The surface this binder covered was made mostly of strands, with neighbouring loops and a little of a helix. It offered hydrophobic side chains, chiefly valine, alanine and isoleucine, interspersed with polar and charged ones. It belonged to GrpE from Spirosoma, a nucleotide exchange factor for the chaperone DnaK.

The target sequence was: MRPLVDIANQVHALEKKAEKDKQAGSGYNRPLQRIRQALLELGVSYHSPDGERYSETRTDVEASVAGESTDNLTITQVIKPIVTINGQIVQAGIVIVESV

The starting design, a helical minibinder of 87 residues, was: SEEEYEAFIREEAEREVERLLEGLDGSIARPMRRYLRLMRRFYRRAGVSEEEIAETLIFHARQFRKNPRLAKSPLFQEKAAELAALQ

Here is the predicted structure of the unmutated complex.
């Protein structure tokens, strides 16, 4: 379980870095897409909830607050993704939320 | 060395955070400092790199400086309590 979570975390980190460097087009690089697919075949999926609405009723993330309001909170940064193994969340995402 | 680089990154981030919070009233700065300390421990335990920890702490310190009223909001207080409970 833990080695698979570690792999998912590193693939997610690489995807974040590729987007930041602006060398990839929209979406994922081809090798990263293949690794993501291989993980899926092993029963491991991860989701980066960047841009999603945050509410206190969702339990799939641990949020730290950076904005000034409690209304209209949006996930603006994803530190660790939500990792699911065989249909069960084994890692809550670690995210930063802001009022945007 | 890697250890020396990481220590340097940590020390630089600590200095910048203190610079950003230094001018704030103590009733605001104290809970913000506590929140950042708890966040640092949680992220380190979760395996976040020292570089990303430093960036995140500075980002939060900048937001606290822009919006000191955040320290008084019920949501901030709830999130700080949740983070403390995870230690």
């Amino acid at each position: 379980m833990r080695p698979l979570v570690d792999i998912a975390n590193q693939v997610h980190a690489l995807e974040k870095k590729a987007e930041k460097d602006k060398q990839a087009g929209s979406g994922y690089n081809r090798p990263l897409q293949r690794i993501r697919q291989a993980l899926l075949e092993l029963g491991v999926s991860y989701h980066s909830p960047d841009g999603e609405r945050y509410s206190e009723t969702r339990t799939d993330v641990e949020a730290s607050v950076a904005g000034e309001s409690t209304d209209n909170l949006t996930i603006t940064q994803v530190i660790k993704p939500i990792v699911t193994i065989n249909g069960q969340i084994v890692q809550a995402g670690i995210v930063i939320v802001e009022s945007v | 060395s890697e250890e020396e680089y990481e220590a340097f990154i940590r020390e630089e981030a600590e200095r910048e955070v203190e610079r950003l919070l230094e001018g704030l009233d103590g009733s605001i700065a104290r809970p913000m400092r506590r929140y950042l300390r708890l966040m640092r421990r949680f992220y380190r335990r979760a395996g976040v790199s020292e570089e990303e920890i430093a960036e995140t702490l500075i980002f939060h310190a900048r937001q606290f400086r822009k919006n000191p009223r955040l320290a008084k909001s019920p949501l901030f207080q709830e999130k700080a309590a949740e983070l403390a409970a995870l230690q």

Nothing here was measured; every structure and every outcome was computed.

In the starting model, the binder met the target mainly through its second, third and fifth helices. Each candidate made one replacement in the best design so far and was compared with that design.

The first candidate was K79I, and if you made that replacement, predicted binding went down. Binder K79, in the fifth helix, had formed a hydrogen bond to target Y54 while lying against Y54 and V65. With isoleucine, the binder could not be placed reliably on the target. Isoleucine has no side-chain donor and less reach than lysine, and I suspect both mattered. The starting design stayed in place.

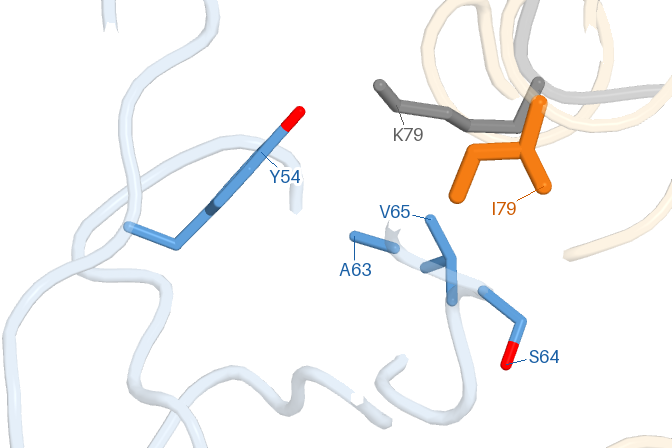
K79I overlaid on the earlier design's pose near target Y54, A63, S64 and V65, with the old side chain gray, the new one orange and the target's residues blue. Each close-up shows one of several predicted models, with close polar atoms joined by dashes; the discussion ignores those that don't recur across predictions.

Next came L75F, which, it would seem, left predicted affinity lower. Binder L75, also in the fifth helix, had nestled among target E56, V65, T70 and L73. The phenylalanine version gave no trustworthy arrangement of the complex, so I can only infer that a wide, rigid ring was a poor fit for that space. Leucine was kept.

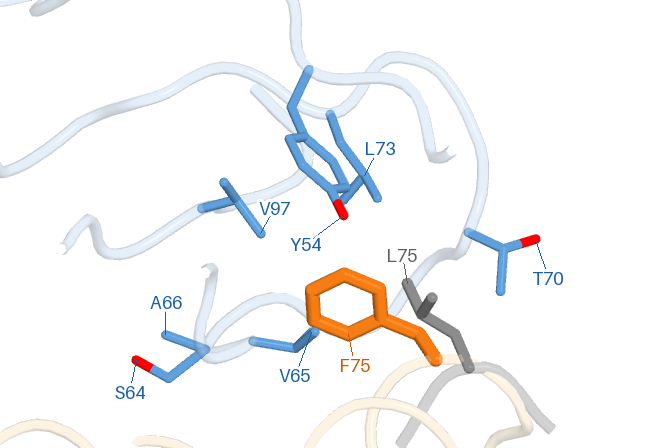
L75F superimposed on the earlier design's pose, among target residues including V65, T70 and L73.

I'd call F59I a heavy loser for predicted binding. In the binder's third helix, F59 had rested on target A66 and I96, and after the replacement the model no longer settled on a binding mode. Both side chains are hydrophobic, so shape was the likelier issue: isoleucine branches close to the backbone and has no flat face to lay on the target.

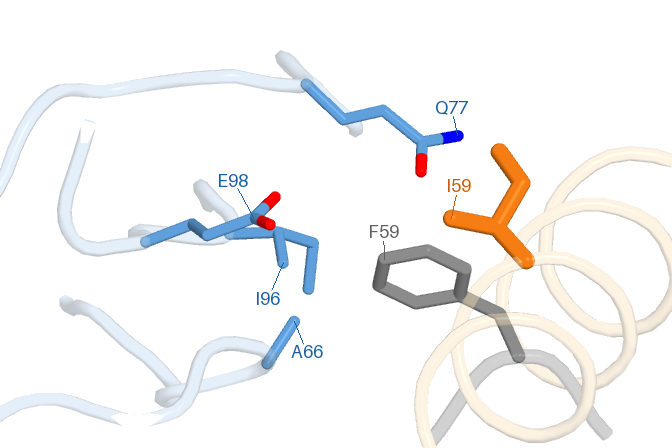
F59I with target A66, Q77, I96 and E98.

If you made F59K instead, again in the starting design, computed binding fell steeply. You might have imagined lysine reaching the nearby target E98, but no dependable complex emerged. Presumably a flexible, charged chain was a poor substitute for the ring over target A66 and I96.

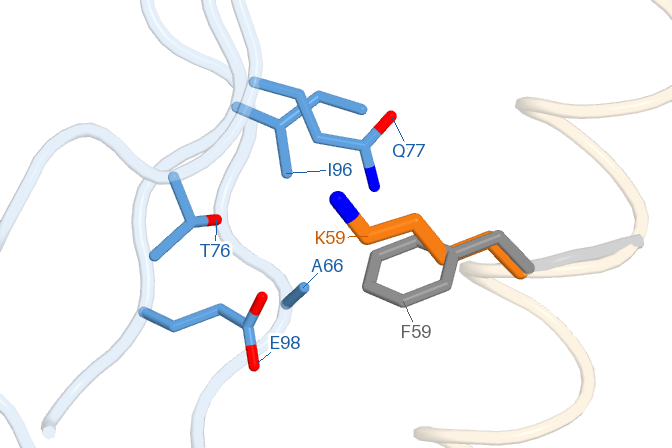
F59K set onto the earlier design's pose, beside target A66, T76, Q77, I96 and E98.

It would seem that E55D left modelled affinity about where it was. Binder E55, in the third helix, had only grazed target K20, and the shorter aspartate found no lasting partner. Elsewhere, binder N67 gained a hydrogen bond and binder R69 a salt bridge, both with target E68, while binder Q63 slipped off target A66. Position 55 probably contributed little in either form, and the replacement was not kept.

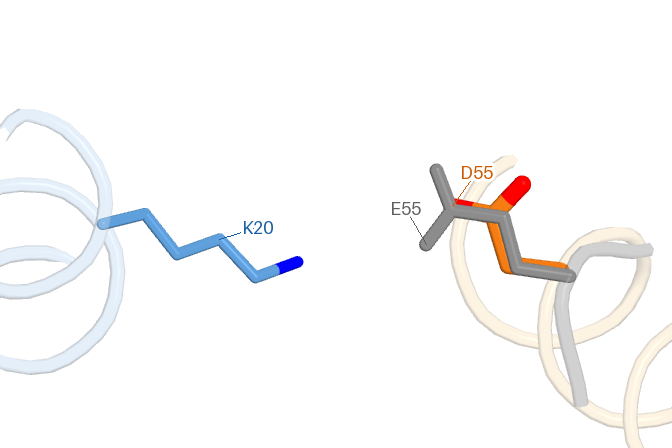
E55D alongside target K20.

E82R I'd call a big winner for predicted binding. Binder E82, in the fifth helix, had sat close to target E62, one negative charge beside another. Arginine formed a salt bridge with that same glutamate. Removing a repulsion and adding an attraction in one step would plausibly account for the size of the effect. This candidate became the best design so far.

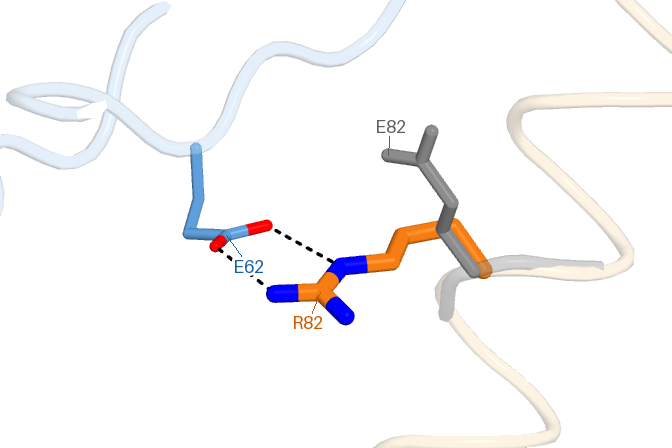
E82R next to target E62.

If you then made K79L, with R82 in place, predicted binding dropped sharply. The binder's lysine had been hydrogen-bonded to target Y54 and in contact with Y54 and V65; with leucine, the docking became uncertain. Leucine generally suits a helix well, so I read this as a sign that hydrocarbon alone could not stand in for lysine's long chain and polar tip.

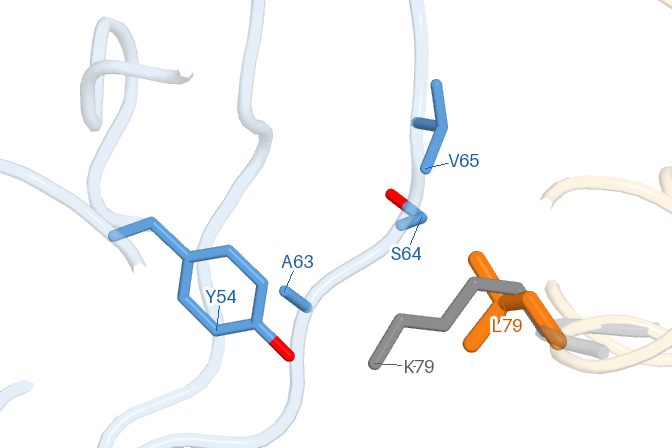
K79L overlaid on the earlier design's pose, with target Y54, A63, S64 and V65.

With E78R, it would seem, predicted affinity ended up higher. Binder E78, a turn from position 82 along the fifth helix, had been near the like charge of target E56. The arginine made a salt bridge to E56, and binder L75 regained a contact with that residue too. Here again, matching the target's charge was the likely benefit. The best design so far now carried both R78 and R82.

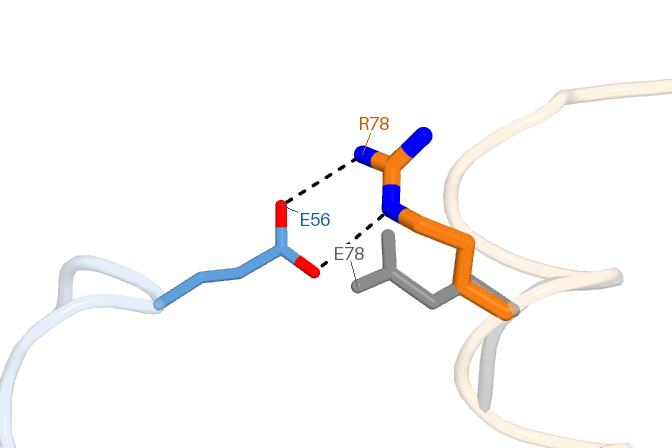
E78R next to target E56.

I'd call Y43E a loser for computed binding, and by a wide margin. Binder Y43, in the second helix, had covered target I79 and I94, two hydrophobic strand residues. The glutamate variant had no convincing placement. A carboxylate is costly to strip of water, and isoleucines offer it nothing in return, which could explain the result, along with the loss of the ring.

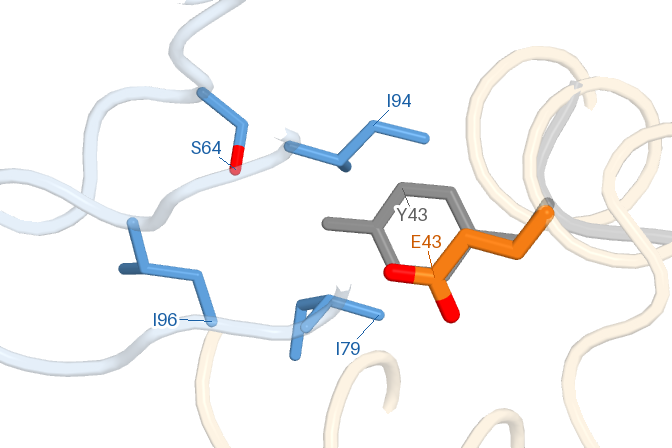
Y43E superimposed on the earlier design's pose, near target S64, I79, I94 and I96.

If you made F59H, predicted binding more or less stayed put. Histidine gave up the phenylalanine's packing against target A66 and I96 and formed a hydrogen bond to target E98. Meanwhile, binder Y35 gained a hydrogen bond to target S64, and binder T56 came against target I96. Binder H60 lost its packing with target S64, as did binder L75 with target T70. The gains may simply have balanced the losses, with a polar ring earning its place differently. F59 was retained.

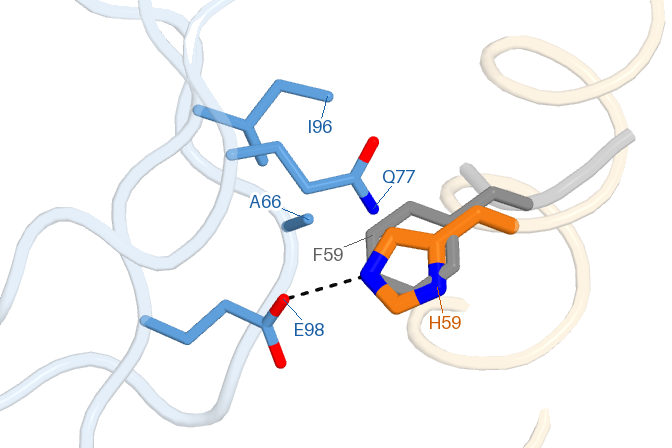
F59H with target A66, Q77, I96 and E98.

L75M seemed to leave expected affinity essentially unchanged. Methionine touched target E56, V65, T70 and L73, just as the binder's leucine had. Set beside the phenylalanine result, this suggested a site that accepted a pliable aliphatic chain more readily than a bulky ring. The best design so far kept its leucine.

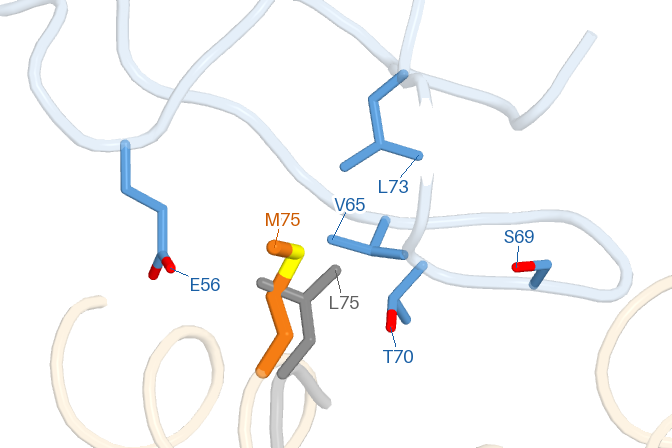
L75M among target E56, V65, S69, T70 and L73.

I'd count K79Q a loser for predicted binding. By this stage binder K79 lay against target Y54, A63 and V65, and still made its hydrogen bond to Y54. Glutamine preserved a hydrogen bond to Y54 and the contact with V65, but lost the packing against Y54 and A63. So the hydrogen bond alone was apparently insufficient; lysine's length, or its positive charge near the target's glutamates, may have counted as well.

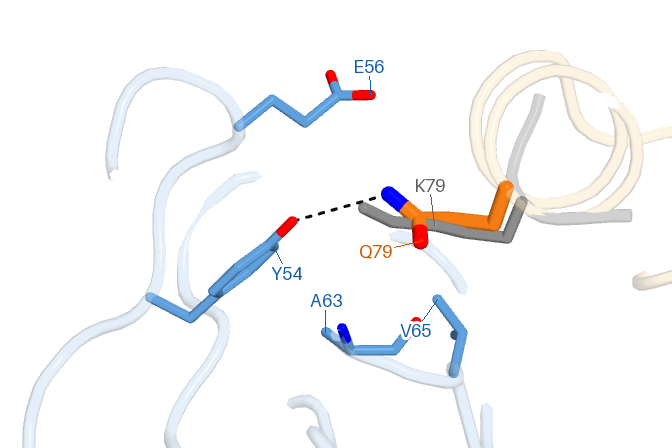
K79Q with target Y54, E56, A63 and V65.

If you made K79L again, now in the design with both new arginines, modelled binding went far down. Lysine's hydrogen bond to target Y54 and its contacts with Y54, A63 and V65 gave way to a complex too uncertain to interpret. The added salt bridge from neighbouring binder R78 evidently had not made the lysine dispensable.

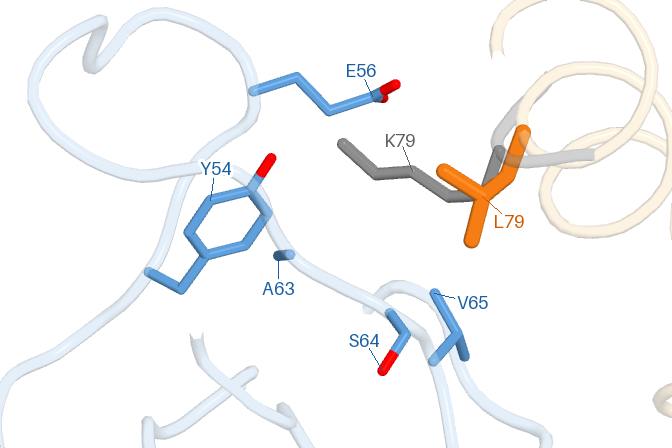
K79L set onto the earlier design's pose, beside target Y54, E56, A63, S64 and V65.

It would seem that Q63S left predicted affinity higher. Binder Q63, in the third helix, had leaned on target A66, whereas serine made a hydrogen bond to the backbone of G67 in the same target loop. Binder K79 lost its contact with target V65 along the way. Glycine leaves its backbone accessible, and a short serine has little freedom to lose on bonding, which may be why the pairing paid off. S63 joined R78 and R82 in the best design so far.

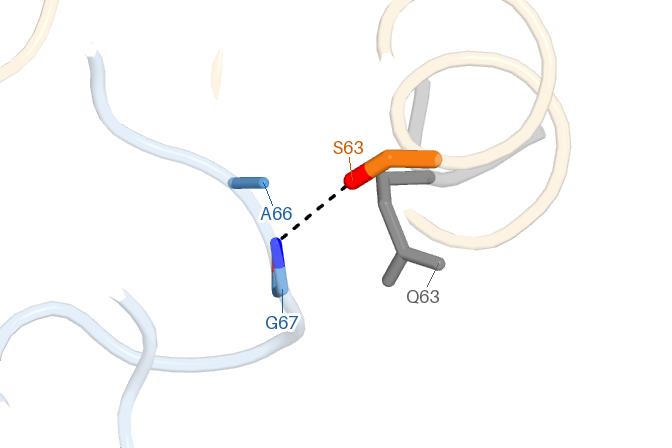
Q63S beside target A66 and G67.

F59P I'd call a loser for expected binding. Where the binder's phenylalanine had covered target A66 and I96, proline held no consistent contact. Binder H60 also lost both its hydrogen bond and its packing with target S64, although binder Y35 and M39 came against S64 and binder K79 returned to target V65. Proline lacks the backbone hydrogen a helix relies on, so it may have disturbed the third helix as well as removing the ring. It was not carried forward.

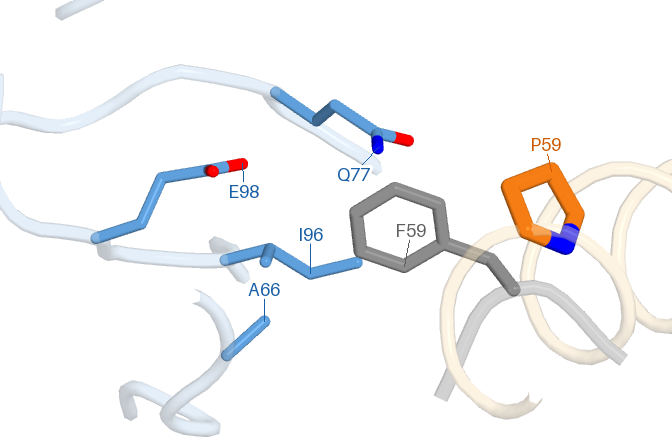
F59P with target A66, Q77, I96 and E98.

If you made V48I, computed binding stayed roughly level. Binder V48, in the loop between the second and third helices, had sat against target I79 and K80, and isoleucine did the same. The extra carbon apparently had room but found nothing new to touch, and valine remained.

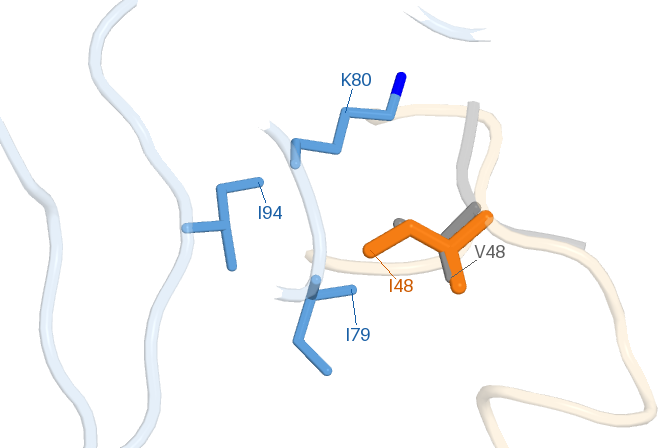
V48I near target I79, K80 and I94.

The best design overall was therefore the one combining E82R, E78R and Q63S. It was predicted to bind far better than the start, and its interface was modelled with confidence.

Its sequence was: SEEEYEAFIREEAEREVERLLEGLDGSIARPMRRYLRLMRRFYRRAGVSEEEIAETLIFHARSFRKNPRLAKSPLFQRKAARLAALQ

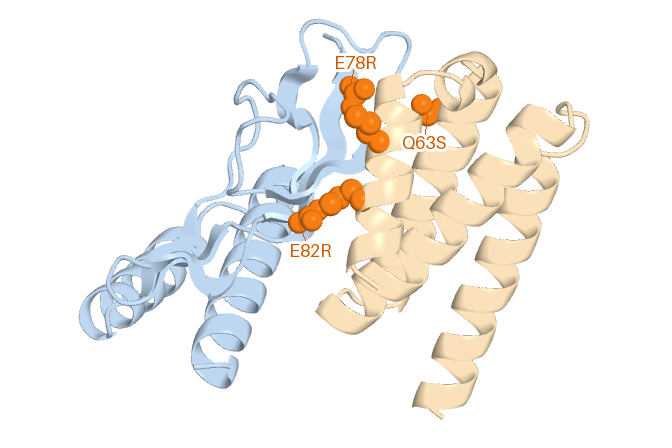
The whole final complex, with the target pale blue, the binder pale orange and the side chains that differ from the start as orange spheres.

So what did this target want from a binder? The predictions favored positive charge opposite its glutamates, with arginine at binder position 82 for target E62 and at 78 for target E56. They favored a small hydrogen-bonding serine at 63 for the backbone of target G67, and a long, charged lysine at 79 against target Y54. On the hydrophobic patches, they favored tyrosine at 43 over target I79 and I94, and a flat ring at 59, either phenylalanine on target A66 and I96 or histidine reaching target E98. Leucine or methionine served at 75, and valine or isoleucine at 48. Binder Y35, F42, E52 and H60 also held contacts in the final model, but were never varied, so their importance went untested.

What the predictions disfavored was glutamate facing the target's glutamates or its pair of isoleucines, a bulky ring at binder position 75, isoleucine, lysine or proline at 59, and trading the lysine at 79 for a shorter, uncharged side chain.